A nanobody against a clostridial sigma-70 region 4 domain protein

The surface that our binder covers is made of two helical stretches joined by a short loop. Acidic side chains dominate the first, lysines and arginines the second, and between them lie a few hydrophobic ones. It belongs to our target, an RNA polymerase sigma-70 region 4 domain-containing protein from Clostridium. Every structure and binding outcome here comes from a predictive model, with nothing measured.

The target sequence is: MTRDELIIKTENYIKNIPEVKKEISKLDEEIMRCSEKVEESKEEIKMLSRRKRLLEIKIEKLKNAMDVLSEQEQKIICYRYFENMSYSKIGSVMGYSQSFCKKSKVNNILYTIGRMVFTAEILLYGLED

The starting binder, a nanobody, is: QVKLEESGGGLVQAGRSLRLSCAASEHIDDNVIMGWFRQAPGKERESVAVINVDRGLTSYADSVKGRFTISRDNAKKTLYLQMNSLKPEDTAVYYCAALDRFTAEYLSWGQGTQVTVSS

Modelled complex:
């Protein structure tokens, strides 16, 4: 796995988090409906709960990776991917120049996140560096 | 093992309100769904309201929608059921219960509290 492949994989992972959160909410509603009649829905409750947990693990992996970053790096990722700010706006909002936040800076942060999120894949396929 | 203890039941006139409480002996895991259930004489136990611990999402039986409100105080480990506009049909023993959603098994049931609604 190349550095660029890991960066792209990490970017896609982060971009998908809002959809993961939406799916968790749908699973919660379905689990709650099933829990009104547990004896009739035991296997469904277990299946839905397991699927919800797998999605929660995706969010937890990102949160754990983010917690290792500096506060500045965390803000950059949140502004870029969860608030959809341009690079120049991120610099301005953070009290720096409009050239402060570049694609290369974001890519370095994504690489750091990706090494923590995709540990199993790196172990299996290796990482060029 | 978690222990659940209900309180707040009693005799009340139709149209009045009661609030039930369920105290838990220890912290409840995020994988738990808590609920209020009731059993009237000669009837099967039925779900009244459920709430998940992790997000506070609720669901209600049709017979109580708009009249009853389930809520939880995470810090105090207490589950509540606010019962408004009570009807004689709400007369039952009310139970608090905790469901582990991964096993679909009840971890614990309370002993129950009697609610009697007179006309």
């Amino acid at each position: 796995m190349t550095r660029d492949e890991l960066i792209i994989k990490t970017e896609n992972y982060i971009k998908n988090i809002p959809e993961v959160k939406k799916e968790i909410s749908k699973l919660d509603e379905e689990i709650m409906r099933c829990s009104e009649k547990v004896e009739e829905s035991k296997e469904e409750i277990k299946m839905l709960s397991r699927r919800k947990r797998l999605l929660e693990i995706k969010i937890e992996k990102l949160k754990n990776a983010m917690d290792v970053l500096s506060e500045q790096e965390q803000k950059i990722i949140c502004y870029r991917y969860f608030e959809n700010m341009s690079y120049s706006k991120i610099g301005s909002v953070m009290g720096y120049s409009q050239s402060f936040c570049k694609k290369s800076k974001v890519n370095n942060i994504l690489y750091t996140i990706g090494r923590m999120v995709f540990t199993a894949e790196i172990l299996l396929y290796g990482l060029e560096d | 093992q978690v222990k659940l203890e209900e309180s707040g039941g009693g005799l009340v006139q139709a149209g009045r309100s009661l609030r039930l409480s369920c105290a838990a002996s220890e912290h409840i895991d995020d994988n738990v769904i808590m609920g209020w259930f009731r059993q009237a004489p000669g009837k099967e136990r039925e779900s009244v309201a459920v709430i998940n611990v992790d997000r506070g999402l609720t669901s209600y039986a049709d017979s109580v929608k708009g009249r009853f409100t389930i809520s939880r105080d995470n810090a105090k480990k207490t589950l509540y059921l606010q019962m408004n506009s009570l009807k004689p049909e709400d007369t039952a023993v009310y139970y608090c219960a905790a469901l582990d959603r991964f096993t679909a098994e009840y971890l614990s049931w309370g002993q129950g509290t009697q609610v009697t609604v007179s006309s």

Numbering runs sequentially along each chain, with no antibody scheme. At the start, the binder's CDR1 and CDR2 gather around target M32, with CDR2 also reaching D28, while CDR3 lies along the target from V38 to R53. Each trial alters the binder and is compared with the parent sequence, the best design up to that point.

We begin with R55K and A104P. If these changes were made, binding would probably be compromised. In the parent sequence, R55 of CDR2 forms a salt bridge with target D28, and A104 of CDR3 rests against target K42, I45 and K46. The variant has no reliable placement on the target. Lysine keeps the charge, while proline restricts the backbone, but we cannot separate their effects.

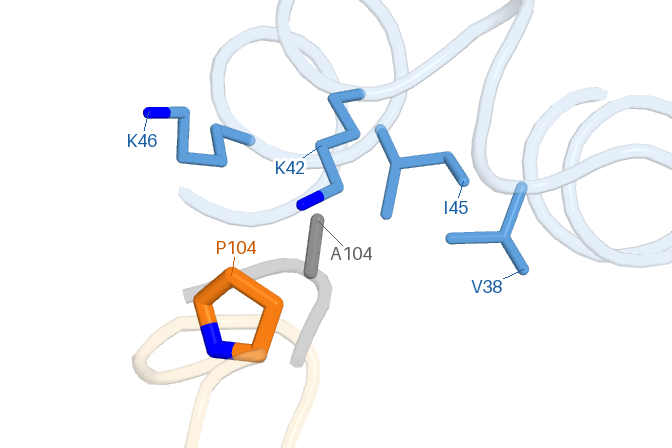
A104P near target V38, K42, I45 and K46, overlaid on the parent pose, with the old side chain gray, the new one orange and target residues blue. Dashes in these pictures mark polar contacts in a single prediction; a bond that most other predictions lack is treated as absent in the text.

The T58I change, in CDR2, is predicted to hurt binding. Threonine only grazes target M32, yet with isoleucine the model finds no convincing complex. So faint a contact does not explain the loss.

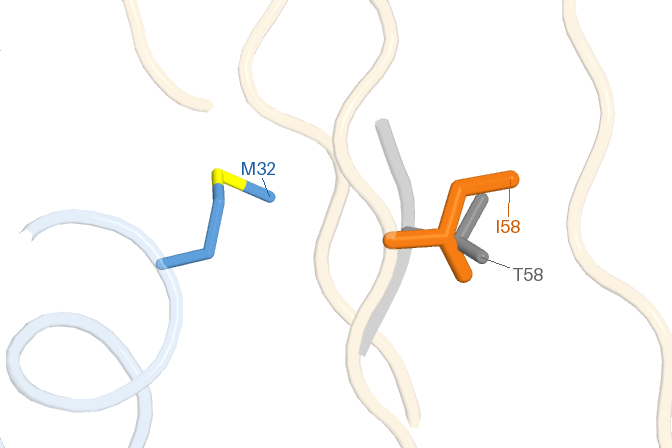
T58I near target M32, overlaid on the parent pose.

Now take V50F, T103Y and Y106I, and their consequence for complex formation: a predicted loss. Binder V50 lies against target M32, T103 brushes target K46, and Y106 covers target V38. With two rings added and one removed, the pose becomes uncertain. Crowding is plausible, though no single change can be blamed.

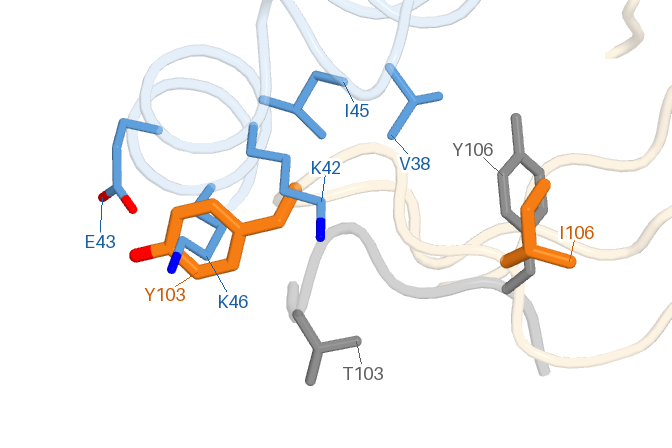
T103Y and Y106I near target V38, K42 and K46, overlaid on the parent pose.

R55N in the binder is expected to raise affinity for the target substantially. Arginine pairs with target D28 but also sits near the positive charge of target K52. Asparagine makes a hydrogen bond to D28 without that repulsion, which may be why a neutral group suits this spot.

The wider interface shifts too. In the binder's framework, F37 meets target V38, R45 forms a salt bridge with target E39, and S47 trades its packing on target E36 for a hydrogen bond to that residue's backbone. Binder I33 loosens from target M32 and S35. We carry R55N forward.

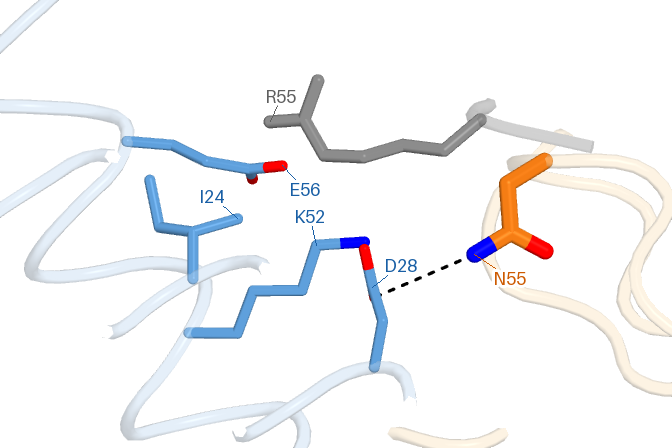
R55N with target D28, K52 and E56.

If I33L and N52S were made next, binding would probably improve. Binder I33, in CDR1, now only skims target I31, S35 and I45, whereas leucine settles against I45. Leucine branches farther from the backbone, which may give it a better reach. At binder position 52, a faint touch on target I31 becomes a faint touch on M32. Binder S59 exchanges packing on target E36 for a hydrogen bond to its backbone, while binder R45 loses its salt bridge and V50 leaves target V38. Both changes join the parent sequence and share the credit.

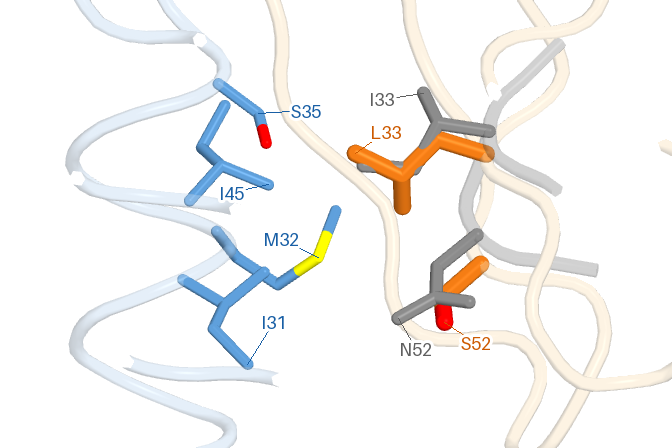
I33L and N52S with target I31, M32, S35 and I45.

The D54E and Y106F changes together are predicted to hurt binding badly. Binder D54 bridges to target K52 while sitting close to the acidic D28 and E56, so a longer side chain might misplace its charge. Binder Y106 now lies against target E39 and K42 and hydrogen bonds to E39, and phenylalanine lacks its hydroxyl. No dependable pose emerges, and this trial cannot tell us which change matters.

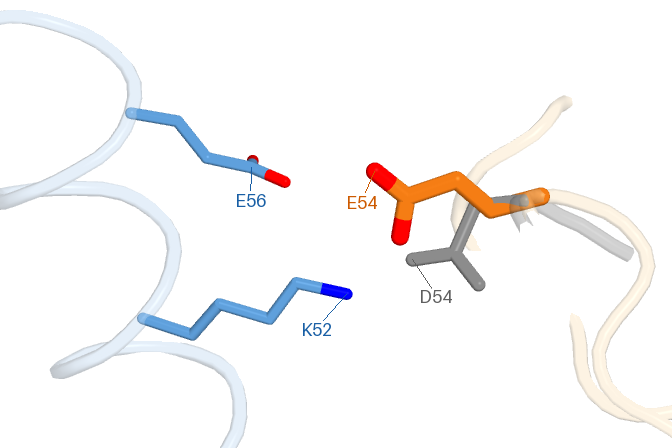
D54E near target K52 and E56, overlaid on the parent pose.

Consider L57T with T58S, and the consequence for the complex: a large predicted loss. Binder L57 lies across target D28 and M32, but threonine hardly reaches M32. Position 58 remains marginal, and the hydrogen bond from binder N55 to target D28 disappears. The lost leucine packing is a likely cause, although the two changes come together.

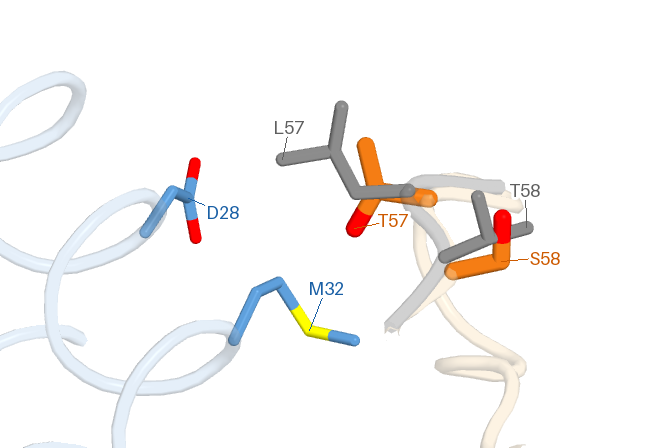
L57T and T58S with target D28 and M32.

L33T and S52T in the binder are expected to lower affinity sharply. The first replaces the leucine on target I45 with something shorter and more polar, and the second adds a methyl group beside target M32. Either could spoil the fit, and the model cannot place the variant with confidence.

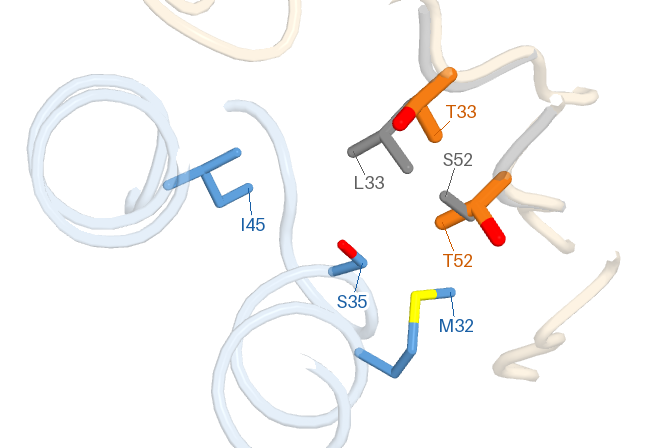
L33T and S52T near target M32, S35 and I45, overlaid on the parent pose.

If N55D, L99V and A104D were made, binding would probably be severely compromised. Binder N55 hydrogen bonds to target D28, so aspartate would set two acids side by side. Binder L99 leans on target K42, and A104 on K42 and K46. Valine shortens one contact and aspartate puts charge into the other. Nearby lysines might seem to welcome that charge, but the combination yields no trustworthy pose.

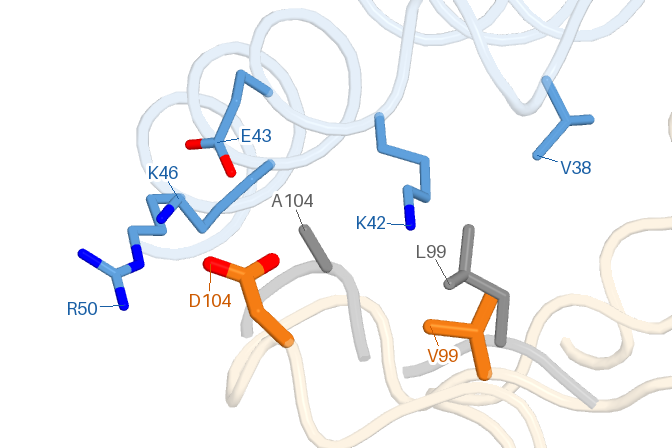
A104D and L99V near target V38, K42, K46 and R50, overlaid on the parent pose.

The D29P, F102L and Y106F changes are predicted to help binding. Binder position 29, in CDR1, has no lasting target contact in either form. At binder 102, leucine keeps the packing on target S49 and the backbone hydrogen bond to R50, and leans on R50 in place of R53. Binder F106 stays against target E39 but gives up the hydrogen bond and the contact with K42.

Elsewhere, binder L33 adds a contact with target M32, W109 meets target E39, and R45 regains its salt bridge to E39. We keep all three changes without crediting any one. Since Y106F is tolerated here, suspicion for its earlier loss shifts toward D54E, although the background differs.

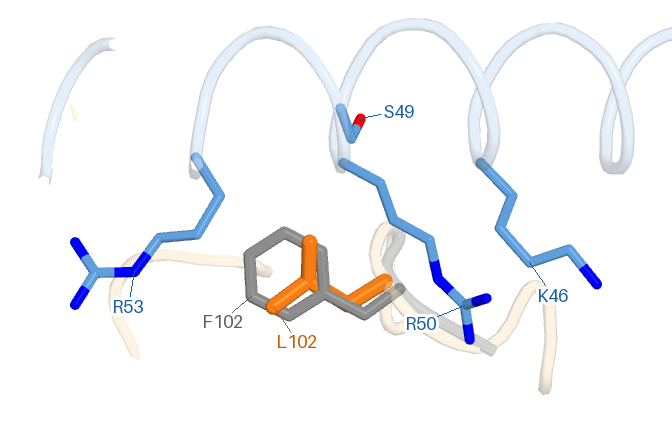
F102L with target K46, S49, R50 and R53.

Next is L57I, and its consequence for complex formation: a large predicted loss. Leucine sits on target M32, whereas isoleucine ends up grazing L124 and Y125 near the target's C terminus, which suggests a different pose. Binder S59 also loses its hold on target S35 and the E36 backbone. The two side chains are isomers, so shape seems to matter here as well as hydrophobicity.

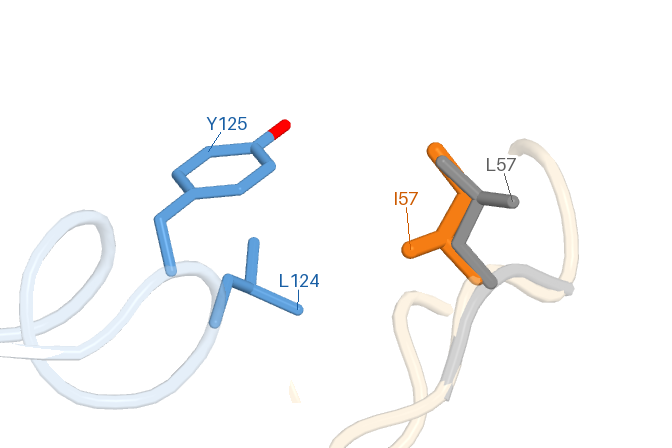
L57I with target L124 and Y125, the earlier binder overlaid on the new pose.

L57K in the binder is expected to reduce affinity greatly. A flexible, charged side chain replaces the leucine on target M32, and no credible pose remains. Target D28 and E29 are close by, but any attraction to them apparently cannot replace the hydrophobic fit.

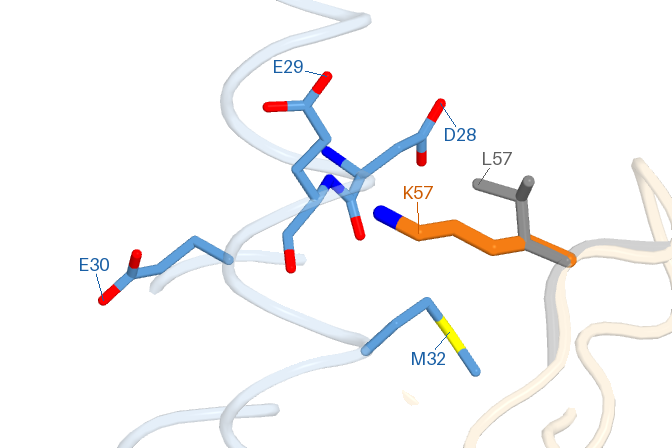
L57K near target D28, E29, E30 and M32, overlaid on the parent pose.

If S52R were made, binding would probably suffer heavily. The binder's serine makes only a glancing contact with target M32, and with arginine the complex is no longer well defined. There may be too little room, and the new charge could also run into target K52.

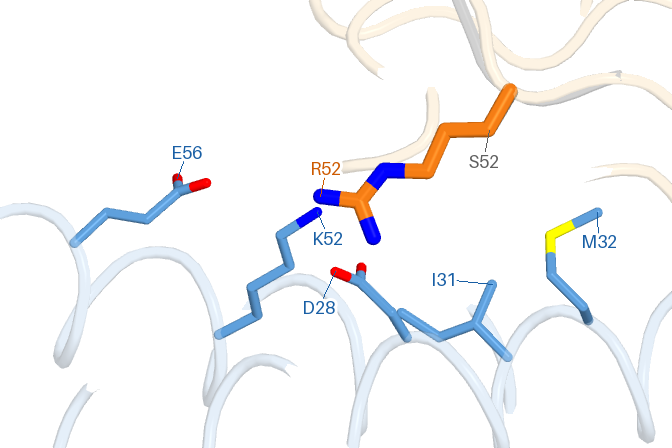
S52R near target D28, M32 and K52, overlaid on the parent pose.

The D30L, L33V and L102F changes are predicted to do serious harm to binding. Binder D30 has no persistent contact, L33 spans target M32 and I45, and L102 lies on target S49 and R50. The variant's placement is unresolved. Phenylalanine occupies position 102 in earlier parent sequences, so the other two changes look more suspect.

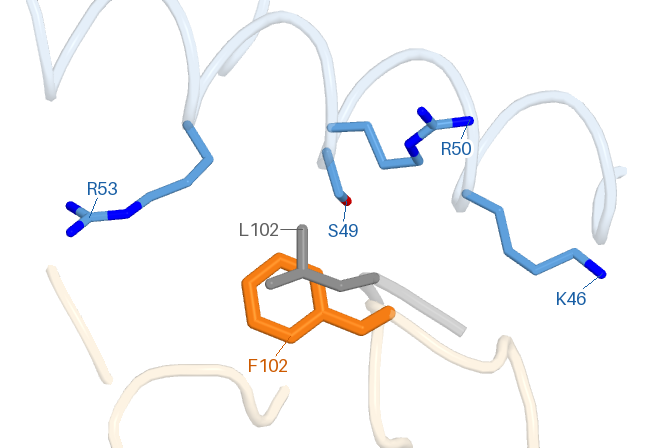
L102F with target K46, S49, R50 and R53.

Take L99V alone, and its consequence for the complex: a predicted loss. Leucine in CDR3 rests against target K42, presumably along the hydrocarbon part of the lysine, while the shorter valine only brushes target V38. Binder L33 also comes off target I45, and W109 off target E39, so the extra length may help seat its neighbors.

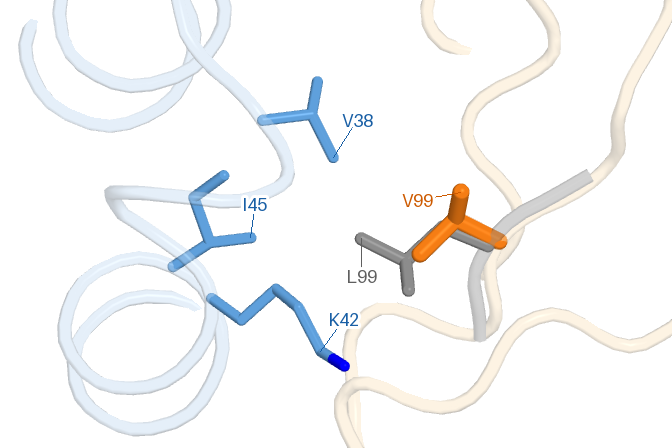
L99V with target V38, K42 and I45.

L57Y in the binder is expected to weaken affinity markedly. A broad aromatic ring replaces the leucine against target M32, and the model settles on no clear pose. With smaller, differently branched, charged and larger replacements all faring poorly, the site appears to favor leucine's particular shape.

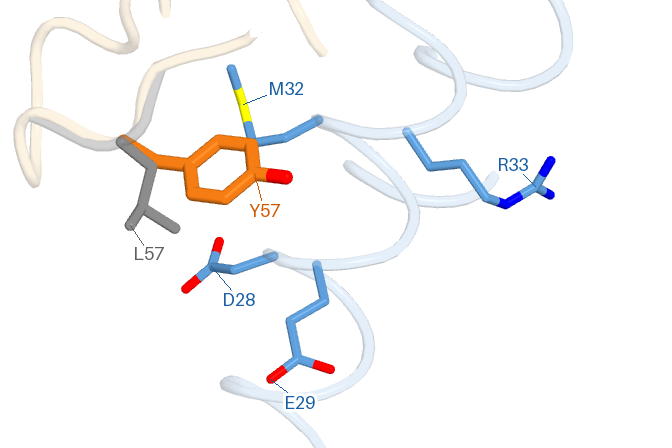
L57Y near target D28, E29, M32 and R33, overlaid on the parent pose.

If L33V were made by itself, binding would probably be greatly compromised. Leucine touches both target M32 and I45, and with valine there is no reliable complex. This change could therefore account for the earlier loss alongside D30L and L102F. Valine and threonine are both shorter than leucine and isoleucine, so reach is a reasonable explanation.

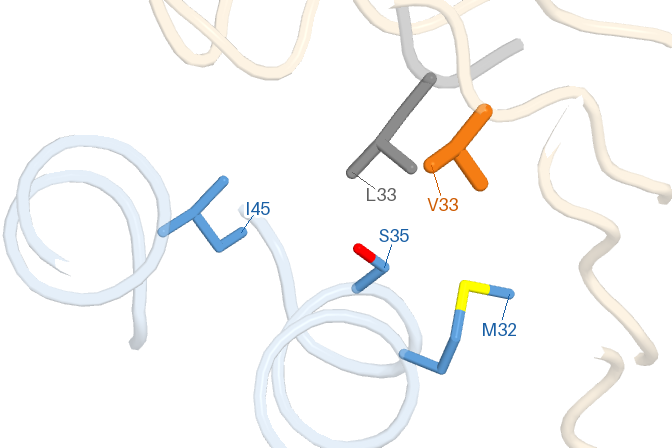
L33V with target M32, S35 and I45.

The best design overall carries D29P, I33L, N52S, R55N, F102L and Y106F. It is predicted to bind far better than the starting nanobody, and its interface is modelled with confidence.

Its sequence is: QVKLEESGGGLVQAGRSLRLSCAASEHIPDNVLMGWFRQAPGKERESVAVISVDNGLTSYADSVKGRFTISRDNAKKTLYLQMNSLKPEDTAVYYCAALDRLTAEFLSWGQGTQVTVSS

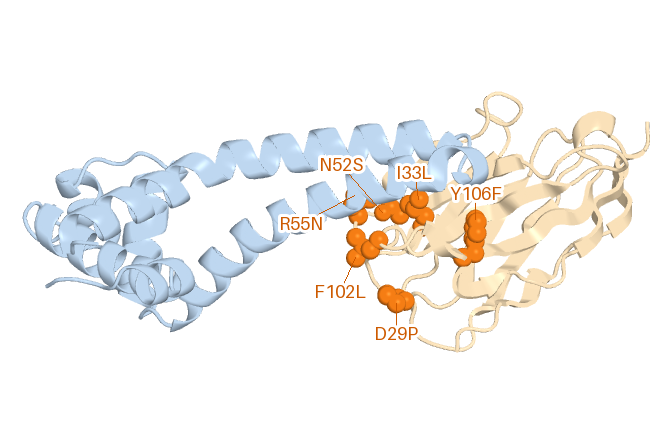
The whole final complex, with the target pale blue, the binder pale orange and the side chains that differ from the start as orange spheres.

So what does this target want? The predictions favor leucines at three binder positions: 33 to span target M32 and I45, 57 to cover M32, and 99 to lie along K42. Where target D28 and K52 bring opposite charges together, they favor a neutral hydrogen-bonding asparagine at binder 55, with the short acid D54 retained opposite K52 and a small residue at binder 52.

Along CDR3, the favored design uses nonpolar side chains even against charged ones, with L102 on target S49 and R50, A104 on K42 and K46, and F106 on E39, though none is tested alone. The binder's framework contributes as well: F37 meets target V38, R45 and W109 meet E39, and K65 pairs with E36, while S47 and S59 hydrogen bond to the target's backbone.

The predictions argue against shortening binder L33 or L99, replacing L57 even with its isomer, or putting arginine at 52 or isoleucine at 58. For all the charge on this surface, they favor a close hydrophobic fit with a few well-placed polar contacts around it.